User: The binder covers a largely hydrophobic stretch of strands and neighbouring loops on a PLAT domain-containing protein from Carnegiea gigantea.

Target: MDKTSQEFCMLVPYDMATHVNGTGRLKASQELARAKGNAVNFPQGQGCTYIVEVQTGDRNWAGTSATVDLRLCYNQTACFVYIPDLTDFGLAGPSHKYFQRGNLDFFRILTKKNCHDVCKITIGHDNAGTSPDWYLDYVKVEAYDGSVPKFENLFVVYQWIAKGQLHLNVTHCPTIKAAAAQLAYVLPSSAI

Starting minibinder: MRKLKVIYDPDKMEAVAYLDGEPLKVDYIFVNEQGTVVAFNFSDGSTLRIDKDGNLEYFPAEN

The two are predicted to dock like this:
């Protein structure tokens, strides 16, 4: 053990998602020093920076008081990042009121693994607080290897996220370099 | 209940984790702009979040 290392300890439930209770959030109050460090920028080839842009709709009551979470996925079945509170990564700081009516909010997520294409997201909230219903216009995900752009993808939503469906799976897979003829065959009038 | 323990090296941004003493692979380490660790994603699909006050939250894997 290194004297500079930090320990995080807690009791957690068994993986009992099939049980009626005993799943979900468990908090353990521990006085653990946060890791000391400057903002981290990984050298090219050693990590990935995801910039996530979230546009809350400009309509009455569109904002949410709830905790918003995000899952990034390679495809419809394989996911690789789960962020339980997206405001942990908000670029406007901890005092900013994220996800309010009309906001365009920016989040910077650093990983120590190479960039992956993002073809599906799951986005939603925990329905907490006094005004949890959220009208979401879109989510844009950009990925950078160092300063080198690797991909971007726009997930168009334009719907309420509220009691009855607190999480939306949004699929958009534009990263395939298809021949123009193949794109023409895939084109019913609503696909593009 | 199981005992989760994570030993994190902030200088290297590396971690080892144990669940009831058995190794649990750390797939992702997330840090904020100040370089403070915020969350760990584990290979079993579960997540440990550390809030700004140092409180821990655990999110089990989804089925």
């Amino acid at each position: 053990m290194d004297k500079t290392s930090q320990e995080f300890c807690m009791l957690v439930p068994y993986d009992m998602a099939t049980h009626v209770n005993g799943t979900g959030r468990l908090k353990a109050s521990q006085e653990l020093a946060r890791a000391k460090g400057n903002a981290v920028n990984f050298p090219q080839g050693q990590g990935c920076t995801y910039i996530v842009e979230v546009q809350t709709g400009d309509r009455n009551w569109a904002g949410t008081s709830a905790t918003v979470d995000l899952r990034l996925c390679y495809n419809q079945t394989a996911c690789f990042v789960y962020i339980p509170d997206l405001t942990d990564f908000g670029l406007a700081g901890p005092s900013h009121k994220y996800f309010q009516r009309g906001n365009l909010d920016f989040f910077r997520i650093l990983t120590k693994k190479n960039c992956h294409d993002v073809c599906k997201i799951t986005i939603g909230h925990d329905n907490a607080g006094t005004s949890p219903d959220w009208y979401l216009d879109y989510v844009k995900v950009e990925a950078y290897d160092g300063s080198v752009p690797k991909f971007e993808n726009l997930f168009v939503v334009y719907q309420w996220i509220a009691k009855g469906q607190l999480h939306l799976n949004v699929t958009h897979c534009p990263t395939i370099k298809a021949a123009a003829a193949q794109l023409a065959y895939v084109l019913p009038s609503s696909a593009i | 209940m199981r005992k989760l323990k994570v030993i994190y090296d902030p200088d290297k941004m590396e971690a080892v984790a144990y669940l009831d003493g058995e190794p649990l692979k750390v797939d992702y380490i997330f840090v904020n702009e100040q370089g403070t660790v915020v969350a760990f994603n584990f290979s079993d699909g579960s997540t440990l979040r550390i809030d700004k006050d140092g409180n821990l939250e655990y999110f089990p894997a989804e089925n």

How do they meet?

Expert: The binder's first strand pairs with target residues Q6 to V12, while other strands cover the region around target Y82 and F89. All structures and binding effects here are computed, not measured.

User: Binder K5 touches target C9, and binder L48 touches target M10. Would K5W with L48Y make the complex more or less stable?

Expert: Much less stable, by prediction. No reliable pose emerges. The larger rings may crowd the target strand, but their effects cannot be separated.

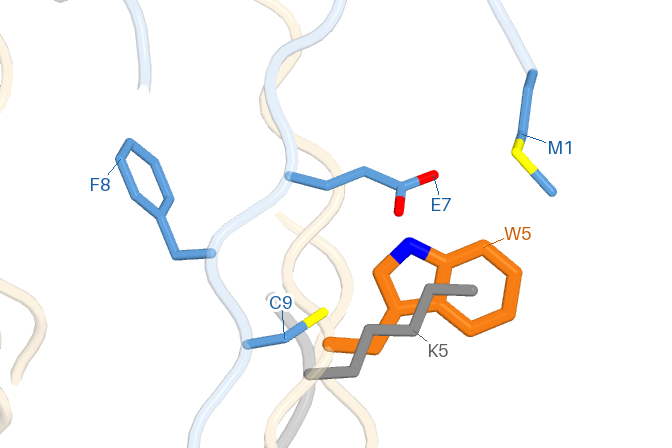
K5W near target E7, F8 and C9, with the old side chain gray, the new one orange and target residues blue. In every panel, a dashed line is a polar contact in that particular model; the discussion ignores those that don't recur across predictions.

User: Binder R2 contacts target V12, P13 and Y14; binder L56 contacts target F8, M10, A28 and Q30. How would you categorise R2K with L56A?

Expert: Affinity-reducing, as modelled. K2 loses the hydrogen bond to target P13, and A56 touches only target L26. Alanine probably covers too little hydrophobic surface, though either mutation could contribute.

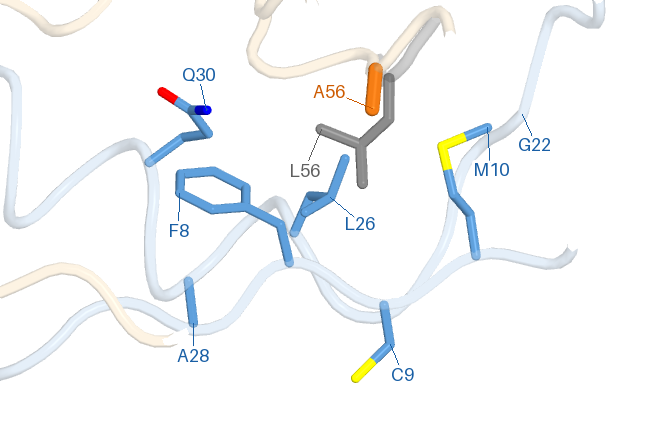
L56A near target F8, M10 and L26.

User: Binder F30 nestles among target V81, I83, F89, I109 and T111; binder E33 meets target A39 and L91. What do F30V and E33D do alongside R2K?

Expert: They greatly loosen the predicted interaction, leaving the binder's placement uncertain. Valine may underfill that hydrophobic patch, but this variant does not isolate it.

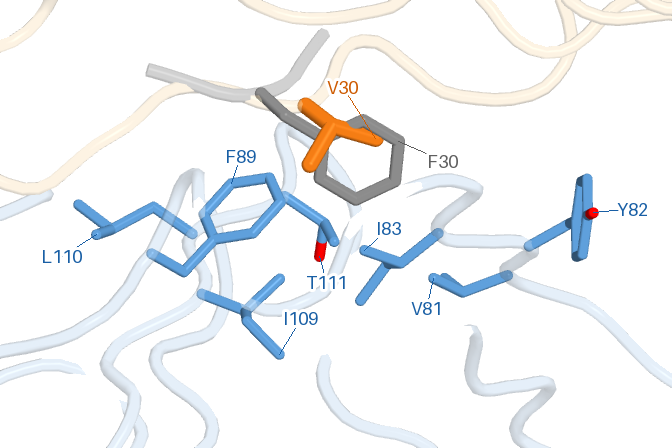
F30V among target V81, I83, F89 and I109.

User: Binder T36 grazes target R34 and A35; binder Y58 rests on target M10, V12 and P13. Would T36A and Y58L be worth keeping, with L56S beside target F8?

Expert: No, predicted binding declines sharply, with no dependable pose. Shrinking binder residues 56 and 58 together may uncover target M10.

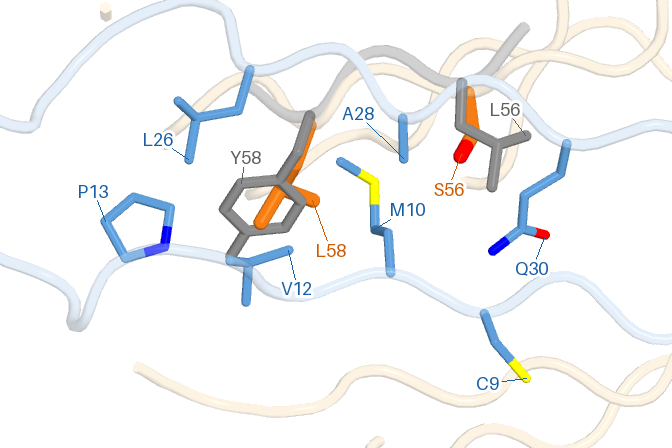
Y58L and L56S near target M10, V12 and A28.

User: Binder R2 and L4 pair with the backbone of target V12 and M10, and binder V31 touches target V40. Does binding go down with R2L, L4Y and V31F?

Expert: No, it is predicted to rise, making this variant the current lead. L2 and Y4 preserve the strand pairing, while F31 lies against target F42 and L110 and forms a backbone hydrogen bond with the latter. The ring plausibly extends hydrophobic coverage, although credit belongs to the whole set.

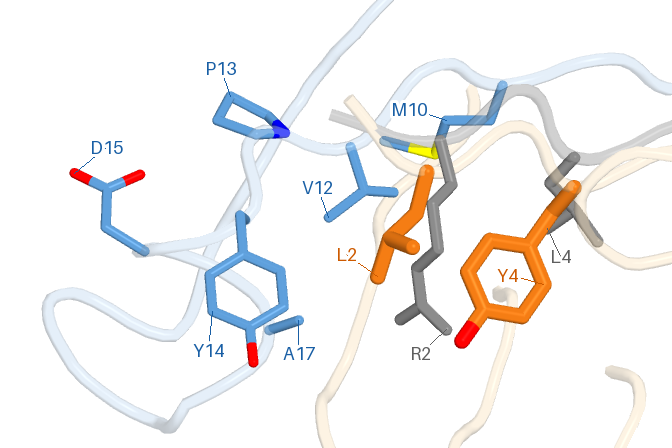
R2L and L4Y near target M10, V12 and Y14.

User: In that lead, binder L56 and Y58 both touch target M10. Do L56Y and Y58F, with F31I beside target F42, weaken or strengthen the grip?

Expert: They weaken the modelled grip severely, and no clear arrangement emerges. Tyrosine might crowd position 56, or isoleucine might lack the ring's reach.

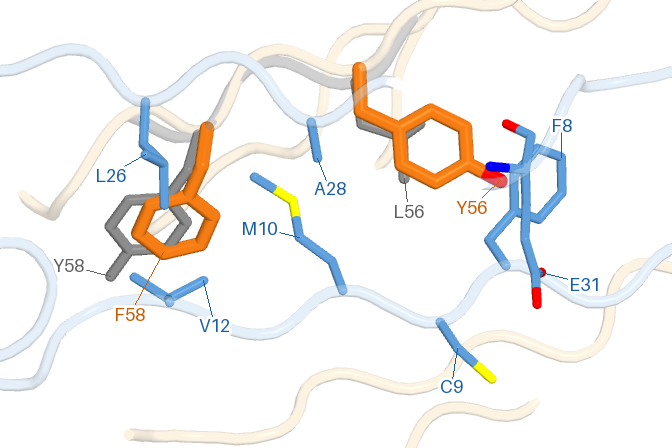
L56Y and Y58F near target F8, M10 and V12.

User: Binder L2 and N41 hydrogen-bond to the backbone of target V12 and Y82, and binder F30 fills the patch around target I83. How stable is the complex with L2R, F30D and N41D?

Expert: Far less stable in the prediction, without a trustworthy pose. Burying aspartate among hydrocarbons is costly, so F30D is a reasonable suspect.

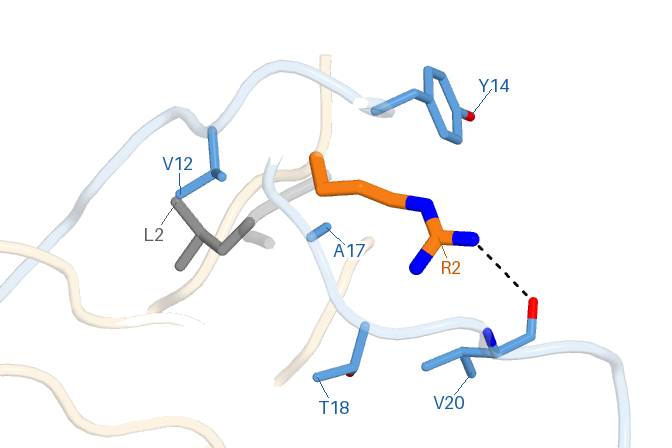
L2R near target V12 and Y14.

User: Binder M13 touches target F42. Is M13R, with F30L in that same hydrophobic patch, affinity-enhancing, reducing or neutral?

Expert: Strongly affinity-enhancing, by prediction, and both mutations join the current lead. R13 still touches target F42, while L30 keeps target V81, I83, F89 and I109 but not T111. Binder N32 now reaches target F89. Leucine may fit more comfortably, though these modest changes hardly explain so large a gain, and neither mutation is isolated.

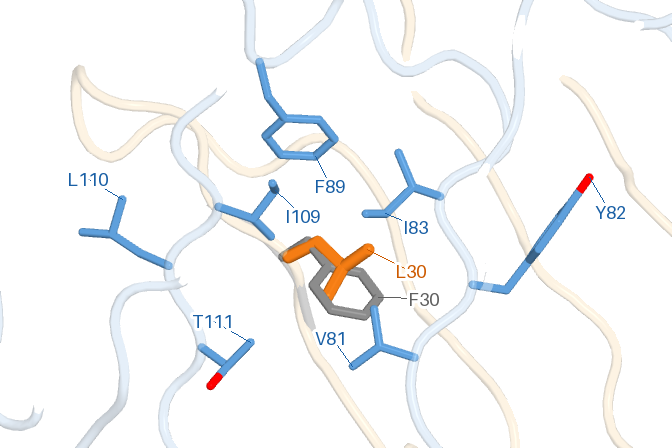
F30L among target V81, I83, F89 and I109.

User: Binder F40 leans on target F8, and binder P60 skims target M16 and A17. Say what F40W with P60W does.

Expert: It loosens the computed interaction. W60 reaches target M10, but W40 has no lasting contact, and the binder shifts, parting its R13 from target F42. The added bulk may displace it.

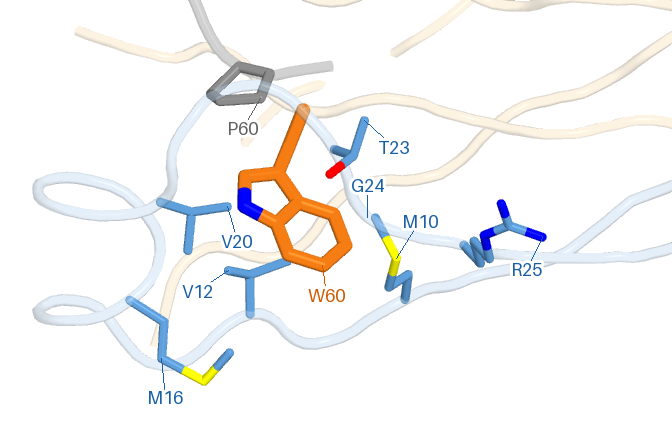
P60W near target M10, V12 and M16.

User: Binder D11 brushes target K3, binder N41 bonds to target Y82's backbone, and binder T47 touches target Y82 and P84. Are D11W, N41T and T47I worth adopting?

Expert: No, predicted binding falls steeply. W11 rests on target K3, but I47 retains only target Y82 and T41 loses steady contact. Threonine may be too short to supply asparagine's hydrogen bond.

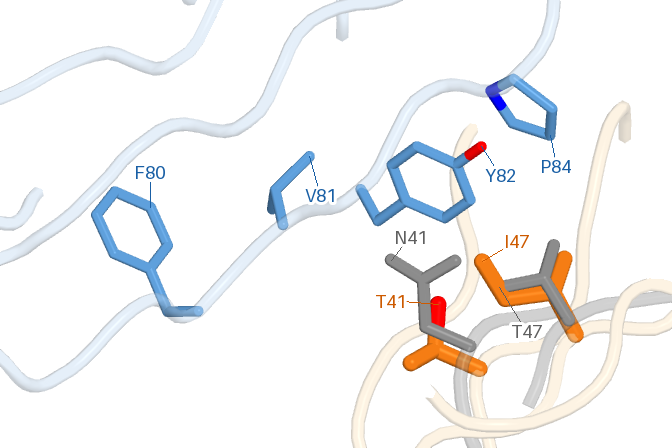
T47I and N41T near target Y82 and P84.

User: Binder Y4 and Y58 both contact target M10 and V12. Does binding drop with Y4L and Y58F, plus T47F beside target Y82?

Expert: Yes, the predicted drop is large. F47 keeps target Y82 and P84, but L4 loses its strand pairing and F58 has no steady partner. Leucine pairs normally at position 4 in the starting design, so the combination probably matters.

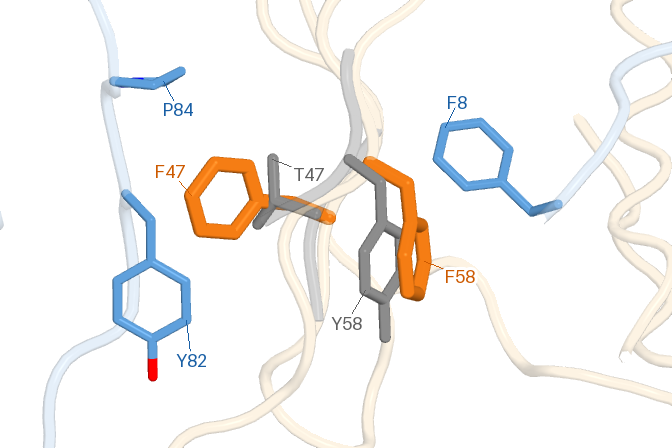
Y58F and T47F with target F8, Y82 and P84.

User: Binder K5 forms a salt bridge with target E7, binder V6 pairs with target F8, and binder L48 touches target M10. How do K5L, V6L and L48H affect the grip?

Expert: They are expected to weaken it greatly, and the binder cannot be placed reliably. A polar histidine may suit the methionine poorly, and leucine favors strands less than valine does.

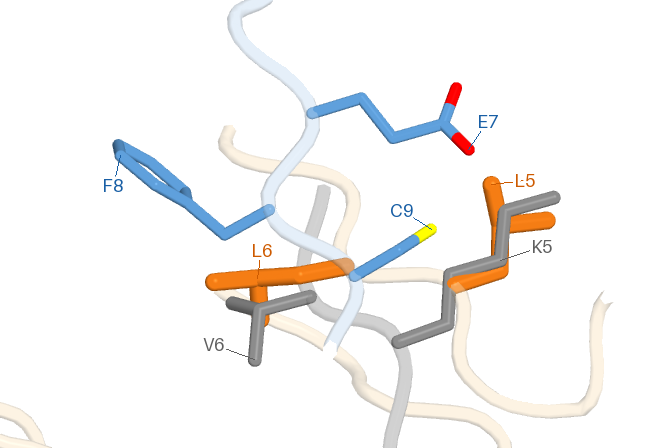
V6L and K5L near target E7, F8 and C9.

User: Binder I50 touches target F8. Would I50V, with K5E reversing the charge facing target E7, change the complex's stability?

Expert: It is about equally stable as modelled, so the current lead stands. V50 still reaches target F8, while E5 loses the salt bridge. That bridge therefore seems to contribute little.

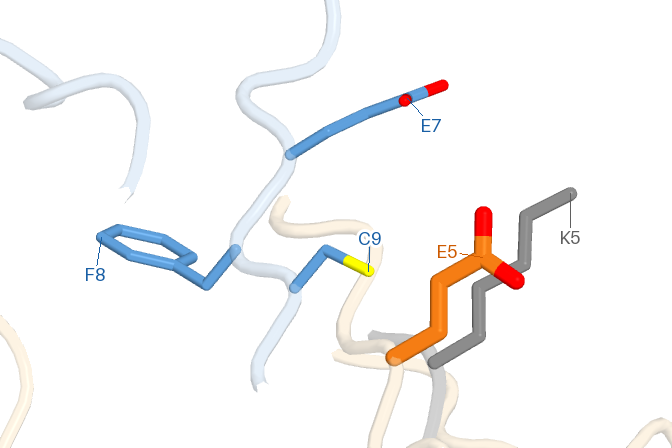
K5E near target E7, F8 and C9.

User: Binder V6, F31 and L48 lie against target F8, F42 and M10 respectively. Categorise V6S, F31Q and L48K together.

Expert: Strongly affinity-reducing, by prediction. The pose moves, S6 loses its strand pairing and K48 finds no stable contact. Q31 keeps the backbone bond to target L110 but loses target F42. Polar side chains probably match these greasy surfaces poorly.

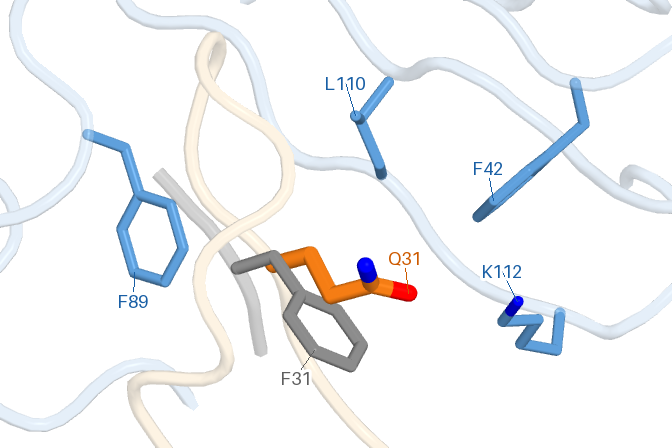
F31Q near target F42, L110 and K112.

User: Binder R13 touches target F42; binder Y58, target M10, V12 and M16; and binder F59, target Y82 and P84. What do R13Y, Y58F and F59Y do?

Expert: Nothing notable; the predicted interaction holds, and the lead is unchanged. Y13 touches target V40 and F42, F58 keeps target M10 and V12, and Y59 adds a hydrogen bond to target R25. The rings apparently preserve enough packing, and an added bond need not bring a net gain.

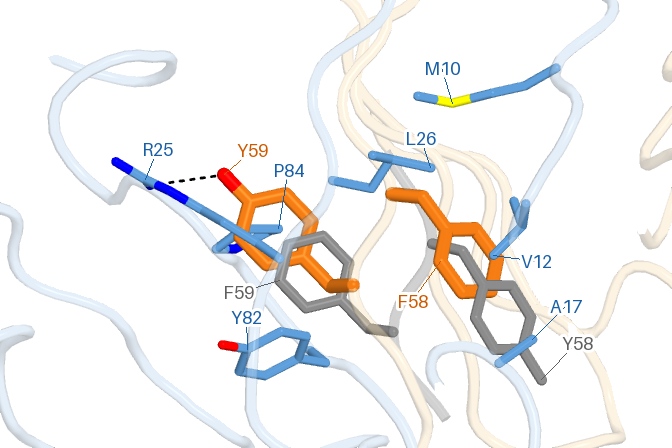
Y58F and F59Y near target M10, R25 and Y82.

User: Binder N41 and T47 both contact target Y82. Are N41E and T47F worth keeping, with Y58F beside target M10?

Expert: No, computed binding declines greatly. F47 and F58 maintain packing, but E41 loses the hydrogen bond to target Y82, perhaps because glutamate cannot donate one. Y58F is tolerated in the previous variant, which points toward N41E or T47F.

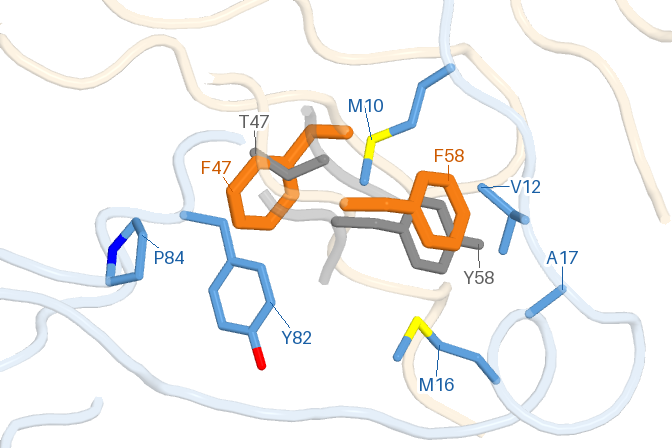
Y58F and T47F near target M10, V12, Y82 and P84.

User: Which design comes out best, and what does this target want?

Expert: The lead carrying R2L, L4Y, M13R, F30L and V31F, which is predicted to bind far better than the start.

Final design: MLKYKVIYDPDKREAVAYLDGEPLKVDYILFNEQGTVVAFNFSDGSTLRIDKDGNLEYFPAEN

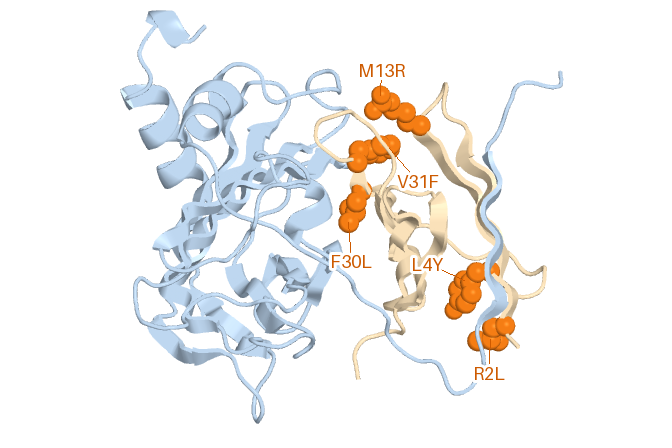
The final complex, with the target pale blue, the binder pale orange and the mutated side chains as orange spheres.

The predictions favor backbone pairing from binder positions 2, 4, 6 and 8, with hydrophobic cover for target F8, M10 and V12 from binder V6, F40, L48, L56 and an aromatic residue at 58. They also favor leucine at binder position 30 against target V81, I83, F89 and I109, phenylalanine at 31 against target F42 and L110, and asparagine at 41 for the backbone of target Y82.

Binder positions 5, 13, 50 and 59 appear to tolerate some change. Because the mutations come in groups, single-position lessons remain inferences, but the predictions favor avoiding polar or undersized side chains on the hydrophobic patches, and extra bulk at binder positions 40, 47, 48 and 56.